Student: A tyrosine stands out at this site, on a helix with a lysine beside it and a glutamate one turn along. It belongs to the target, Maker140 from Drosophila busckii.

The target sequence is: MHRKMKSIVVIWLMCFALWALAEDTATTTNTDETDKYVLYNFVKANWFRAQAICASQNYTLISIPTYKVNEEINTYLLNSTEIIDEPIWASGSNLANVNRWSWYSTGATFTFRRFSSPPGTAPRCVAHNGLTGDWTALSCTSERYFMCEKRC

The starting design, a 74-residue helical minibinder, is: DKIEKYIARGVKELKEMIKSGRYSAEEVALVAHRLALQLNVYDRLQLKKAGGGSHSHHHVHEERERLLERILRQ

The two are predicted to dock like this:
Amino acid sequence: MHRKMKSIVVIWLMCFALWALAEDTATTTNTDETDKYVLYNFVKANWFRAQAICASQNYTLISIPTYKVNEEINTYLLNSTEIIDEPIWASGSNLANVNRWSWYSTGATFTFRRFSSPPGTAPRCVAHNGLTGDWTALSCTSERYFMCEKRC
Amino acid sequence: DKIEKYIARGVKELKEMIKSGRYSAEEVALVAHRLALQLNVYDRLQLKKAGGGSHSHHHVHEERERLLERILRQ
């Protein structure tokens, strides 16, 4: 009885805090940290073309080496005026070696993973779900929106 | 609806983090922040469905509360 009542009270306080944070977030999420990203939500491209489009602007497809970077990208996408309910391209792929996932923008092998389900061993590219922050391993030839990151 | 499932998952994650007591305040805050942003997306989608009038804010507020009540009963 008392343990259930404590859990319920904690959950309601958490909901109240979530409500308050949602109000603050709507007013305080305009930070300089979102300036490093460019979302291409007006053209779809396969993973190779998306990489080339970013490079033409002296940018690169995003890399997601840590949990904090993943949350930063989540924040950007969830605050976007256009809600994108499908995964968008990031620079991750196992094309060079199906047993090794790496960020092609940096060359770094994955140490942080957020796949929503095991990616398997087929040659794939990483797409980021902006609604959940999870990753999907998708056919690199499929056409999707994508996000670039600026260098420096 | 996709966003409702994602919010429910986020609530479950946050409940488990708090229940276990093994997570820092910063880790809990990051999950709570993401969940708050997901709730804002939900509100925007509900507002879009309702046509965006001023009485729609009351309806959207009620819909968010009903969603959270449903999720928290689990």

Tutor: Every structure and change in binding we discuss is a computational prediction, not an experimental observation.

Student: What happens on changing the binder's arginine 44 to lysine, in helix 2?

Tutor: That is predicted to diminish binding. Arg44 hydrogen-bonds to the backbone of target Leu78 and Ser80 and rests against Ile83. The lysine design has no reliable placement, which suggests that positive charge cannot substitute for arginine's reach and branched hydrogen-bonding tip.

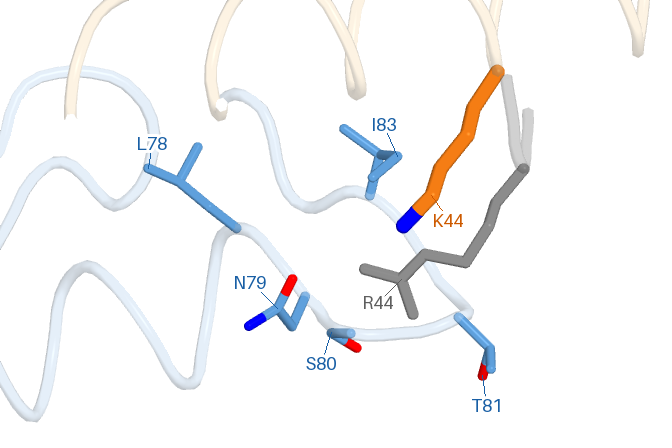
Arginine 44 to lysine, with the old side chain gray, the new one orange, and target residues including Leu78, Ser80 and Ile83 blue. Only one of the repeated predictions is pictured each time, with dashes for its possible hydrogen bonds; the text goes by what most predictions agree on, which may be fewer bonds.

Student: What about arginine 9 to histidine in helix 1, with asparagine 40 to phenylalanine in helix 2?

Tutor: The pair is predicted to diminish binding sharply, leaving the pose uncertain. Binder Arg9 forms a salt bridge with target Asp134, while binder Asn40 grazes target Ala22. Either the lost charge or the added bulk could be responsible.

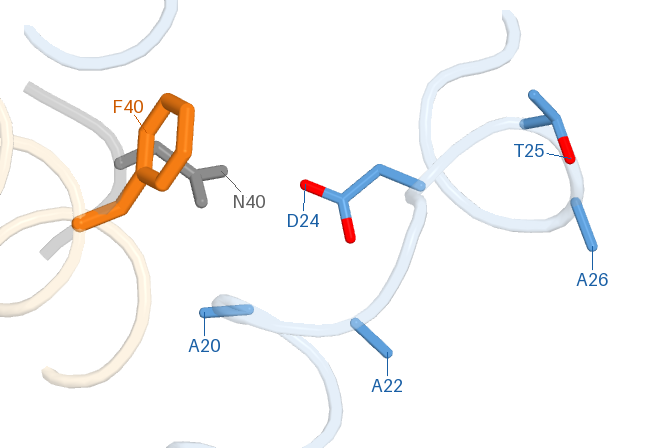
Asparagine 40 to phenylalanine, near target Ala22, Asp24 and Thr25.

Student: And alanine 32 to leucine in helix 2, with arginine 64 to leucine in helix 3?

Tutor: Binding is predicted to diminish. Originally, binder Ala32 brushes target Leu18, and binder Arg64 lies against target Trp19. Leucine may suit that aromatic ring less well, but the new contacts are uncertain and neither replacement is isolated.

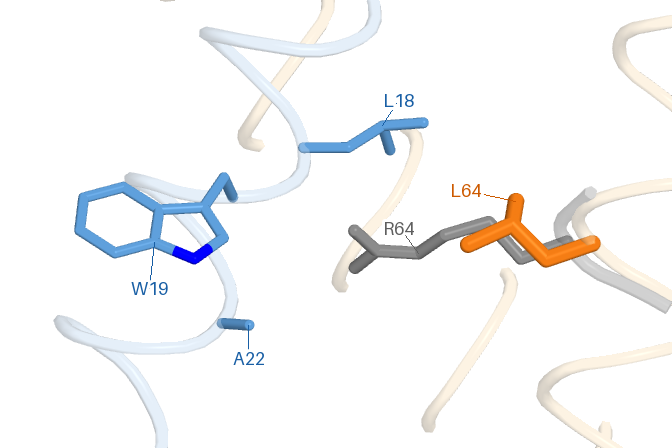
Arginine 64 to leucine, beside target Leu18, Trp19 and Ala22.

Student: How does arginine 9 to alanine fare alongside arginine 44 to glutamate?

Tutor: This design is predicted to diminish binding greatly, and it has no dependable pose. Alanine cannot form the salt bridge to target Asp134, and glutamate would probably repel the target backbone oxygens that arginine can bond with. Both may contribute.

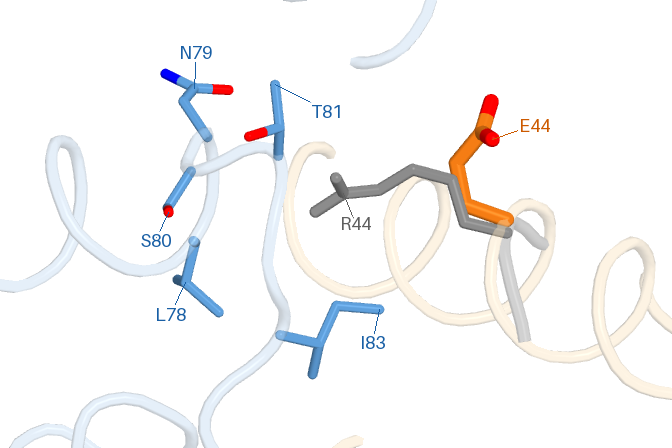
Arginine 44 to glutamate, overlaid on the earlier design's pose near target Leu78, Ser80 and Ile83.

Student: What of serine 20 to threonine in helix 1, plus glutamate 69 to arginine in helix 3?

Tutor: Predicted binding is essentially unchanged. Neither position keeps in contact with the target before or after, which may be why even a charge reversal is tolerated.

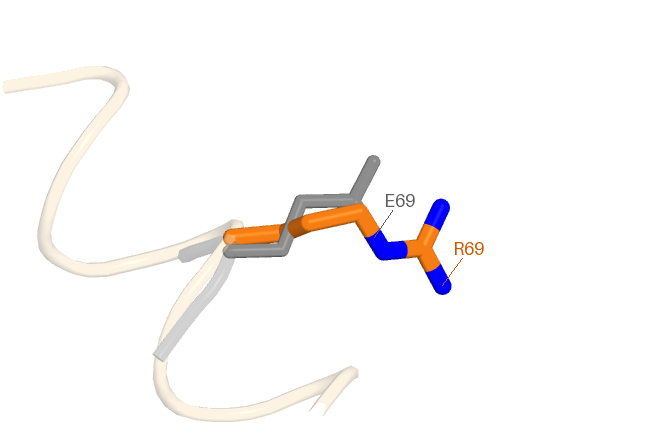
Glutamate 69 to arginine, with no target residue near enough to draw.

Student: Suppose we change arginine 34 to isoleucine, in helix 2?

Tutor: That is predicted to diminish binding severely. Binder Arg34 forms a salt bridge with target Glu71, although it also sits near the positive target Arg114. The isoleucine design cannot be placed reliably, so arginine's favorable contacts seem to outweigh that repulsion.

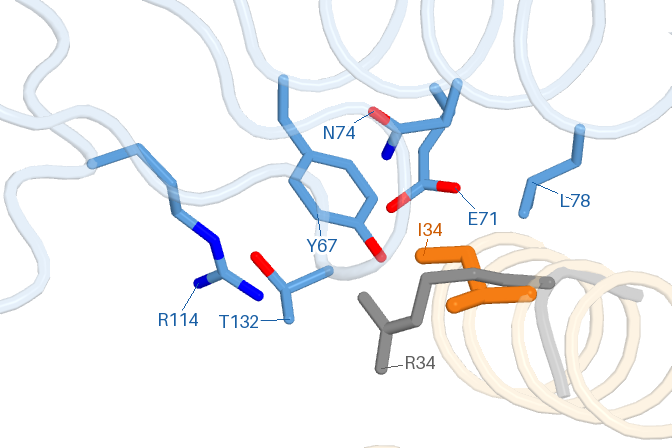
Arginine 34 to isoleucine, overlaid on the earlier design's pose near target Glu71, Asn74 and Arg114.

Student: What does leucine 14 to tryptophan do in helix 1?

Tutor: It leaves predicted binding about level, so the starting design remains the current lead. Leucine only skims target Met14, whereas tryptophan presses against Met14 and Leu18. Binder Lys15, Asn40 and Leu68 also gain contacts with target Met14, Thr25 and Cys15, respectively. Why these bring no benefit is unclear.

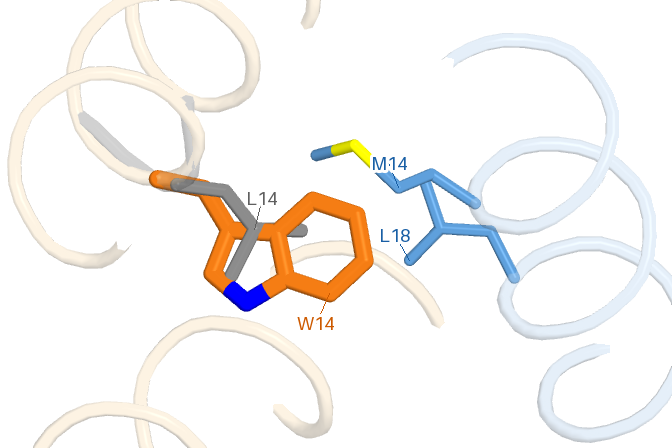
Leucine 14 to tryptophan, beside target Met14 and Leu18.

Student: And glycine 10 to threonine, in the same helix?

Tutor: This is predicted to boost binding, and the design becomes the current lead. Neither residue steadily touches the target, but the binder shifts. Its Ile3, Leu14 and Ala32 now meet target Leu131, Leu13 and Phe16, respectively, while its Arg64 leaves target Trp19. Replacing a flexible glycine may steady the helix or alter its packing.

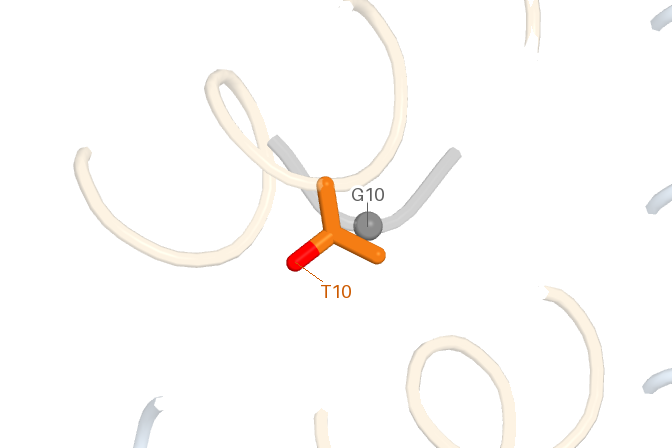
Glycine 10 to threonine, with no target residue within drawing range.

Student: With Thr10 carried forward, what about leucine 45 to proline in helix 2 and arginine 64 to glutamine?

Tutor: Together they are predicted to diminish binding steeply, with no trustworthy pose. Binder Leu45 sits against target Ile83, while binder Arg64 now has no lasting partner. Proline could disrupt both that packing and the helix, though its effect is not isolated.

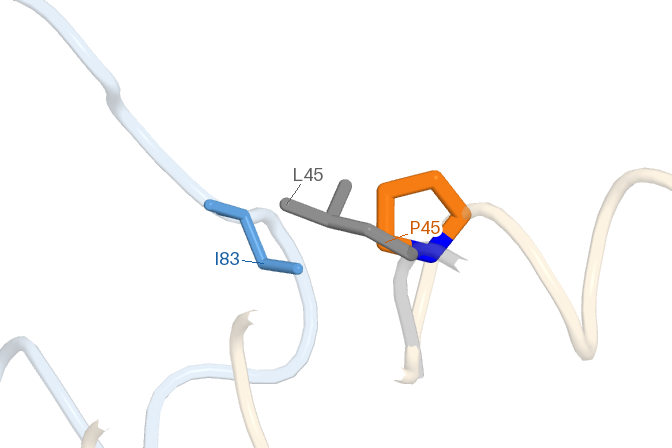
Leucine 45 to proline, overlaid on the earlier design's pose beside target Ile83.

Student: How about arginine 9 to glutamine?

Tutor: Predicted binding holds about steady, and the current lead stays. The salt bridge to target Asp134 disappears, as does binder Ile3's contact with target Leu131, so both look dispensable here.

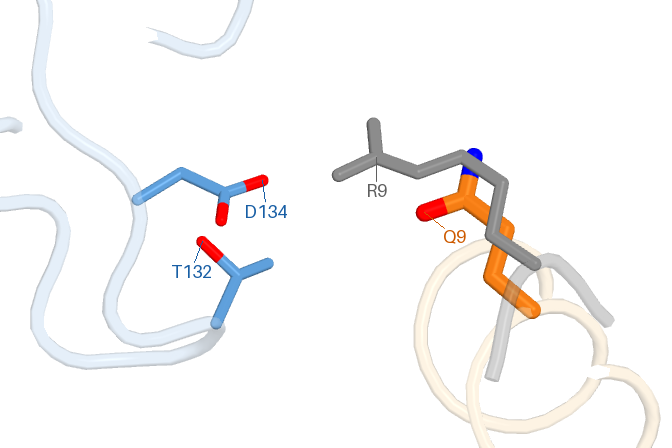
Arginine 9 to glutamine, near target Thr132 and Asp134.

Student: What follows from arginine 9 to alanine with glutamine 38 to leucine, the latter in helix 2?

Tutor: Binding is predicted to diminish greatly, and the pose is unresolved. Binder Gln38 leans on target Leu78 and hydrogen-bonds to the backbone of Leu131, a bond leucine's side chain cannot make. Since position 9 can lose its charge, I suspect position 38, without clearing the alanine.

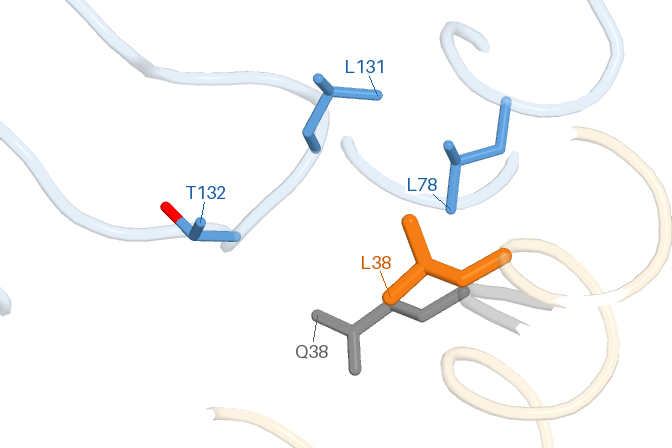
Glutamine 38 to leucine, among target Leu78, Leu131 and Thr132.

Student: And glutamine 38 to histidine alone?

Tutor: It too is predicted to diminish binding greatly, again without a reliable placement. Histidine can hydrogen-bond, but its rigid ring may not reach the backbone of target Leu131 as glutamine does.

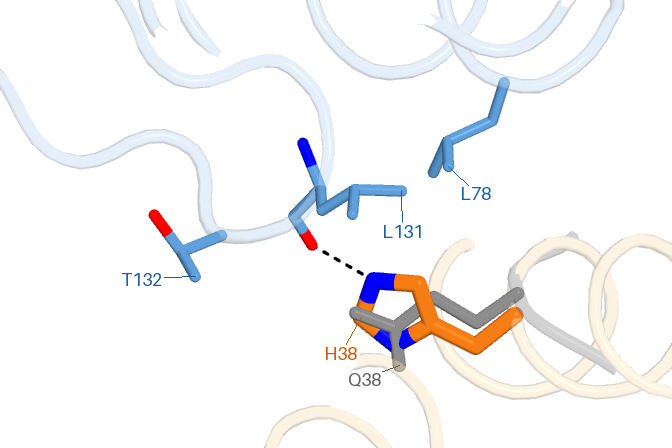
Glutamine 38 to histidine, among target Leu78, Leu131 and Thr132.

Student: What about tyrosine 6 to lysine, in helix 1?

Tutor: That replacement is predicted to diminish binding sharply. In the current lead, Tyr6 lies against target Leu131 and Thr132 and hydrogen-bonds to Asn129. The new contacts are uncertain, but a flexible, charged chain probably substitutes poorly for the ring's broad face.

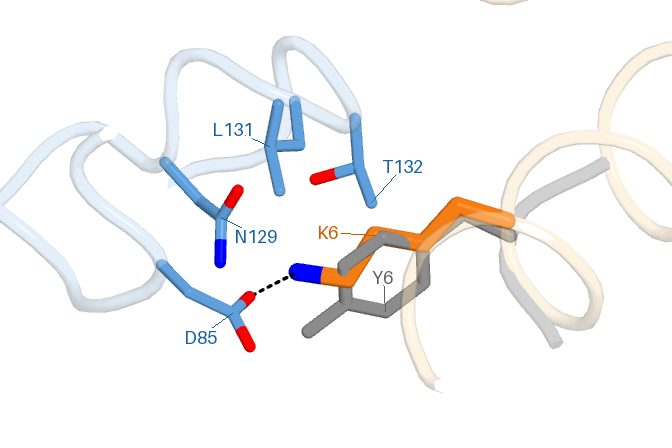
Tyrosine 6 to lysine, near target Asp85, Asn129, Leu131 and Thr132.

Student: How does arginine 9 to glutamine fare when helix 2 also changes, valine 31 to alanine?

Tutor: The combination is predicted to boost binding greatly, making this the current lead. Binder Gln9 gives up the salt bridge and grazes target Thr132, while position 31 only brushes target Tyr67, as before. The pose shifts, so binder Glu27 gains packing and a backbone hydrogen bond with target Tyr67, and binder Leu30 reaches target Lys68. Binder Ile3, Leu14 and Leu72 part from target Leu131, Leu13 and Val10, respectively.

Glutamine alone makes little difference, which points to Ala31, by itself or together with Gln9. Its smaller side chain may let helix 2 settle against the target's tyrosine.

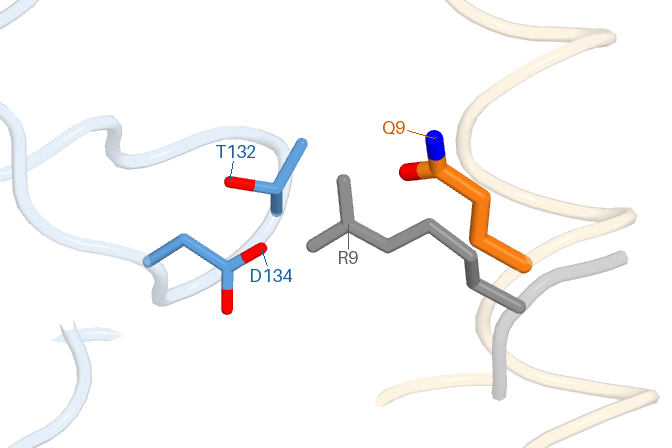
Arginine 9 to glutamine, beside target Thr132 and Asp134.

Student: Keeping both, what about leucine 30 to phenylalanine and valine 41 to leucine, in helix 2?

Tutor: They are predicted to diminish binding severely. Position 30 still meets target Tyr67, Lys68 and Glu71, and position 41 still meets target Ile83, but binder Arg34 loses its packing against Glu71. Extra bulk may disturb the fit, though the contacts hardly explain so large a drop.

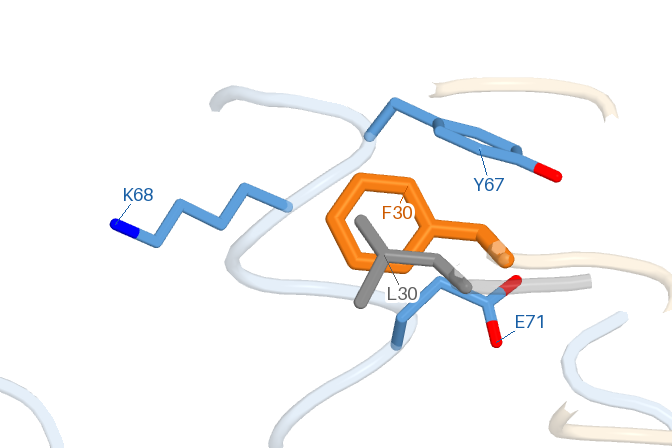
Leucine 30 to phenylalanine, against target Tyr67, Lys68 and Glu71.

Student: And alanine 31 to lysine with arginine 34 to glutamine?

Tutor: Binding is predicted to diminish steeply. Binder Gln34 hydrogen-bonds to the backbone of target Thr132 in place of the Glu71 salt bridge, and binder Lys31 finds no steady partner. Binder Glu27 loses its hydrogen bond with target Tyr67, and binder Leu30 leaves target Lys68 and Glu71. Either replacement could loosen this patch.

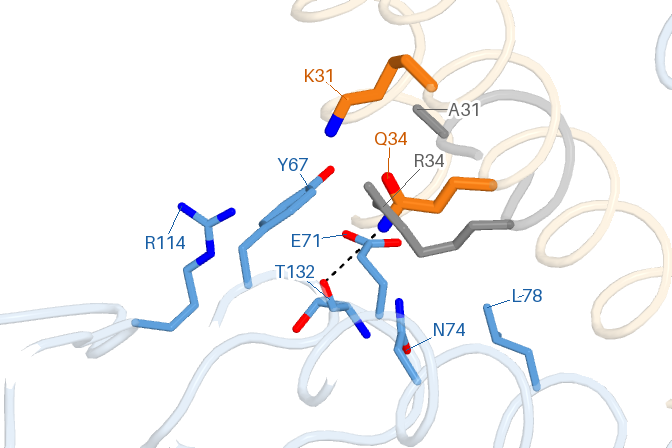
Arginine 34 to glutamine and alanine 31 to lysine, near target Tyr67, Glu71, Arg114 and Thr132.

Student: Which design comes out best overall?

Tutor: The one combining glycine 10 to threonine, arginine 9 to glutamine and valine 31 to alanine. These are predicted to boost binding greatly over the start, and the interface is modelled with confidence.

Its sequence is: DKIEKYIAQTVKELKEMIKSGRYSAEEVALAAHRLALQLNVYDRLQLKKAGGGSHSHHHVHEERERLLERILRQ

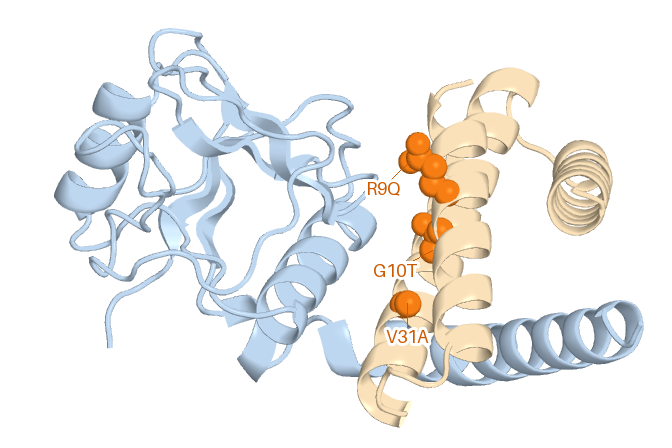
The whole final complex, with the target pale blue, the binder pale orange and side chains that differ from the start as orange spheres.

Student: So what does this target want from a binder?

Tutor: The predictions favor an interface built mainly on helix 2. Aliphatic side chains supply packing: binder Leu30 against target Tyr67, Leu37 against target Thr75 and Leu78, and Val41 and Leu45 against target Ile83. Among them sit specific polar groups: Arg34 for target Glu71, Gln38 for the backbone of target Leu131, and Arg44 for the target backbone around Ser80. Helix 1 adds the aromatic Tyr6 against target Leu131 and Thr132.

They also favor threonine over glycine at binder position 10 and, alongside Gln9, a small alanine at 31, both probably acting indirectly. They argue against replacing binder Tyr6, Arg34, Gln38 or Arg44. Less certainly, because the evidence comes from paired replacements, they discourage proline at 45 and extra bulk at 30 and 41.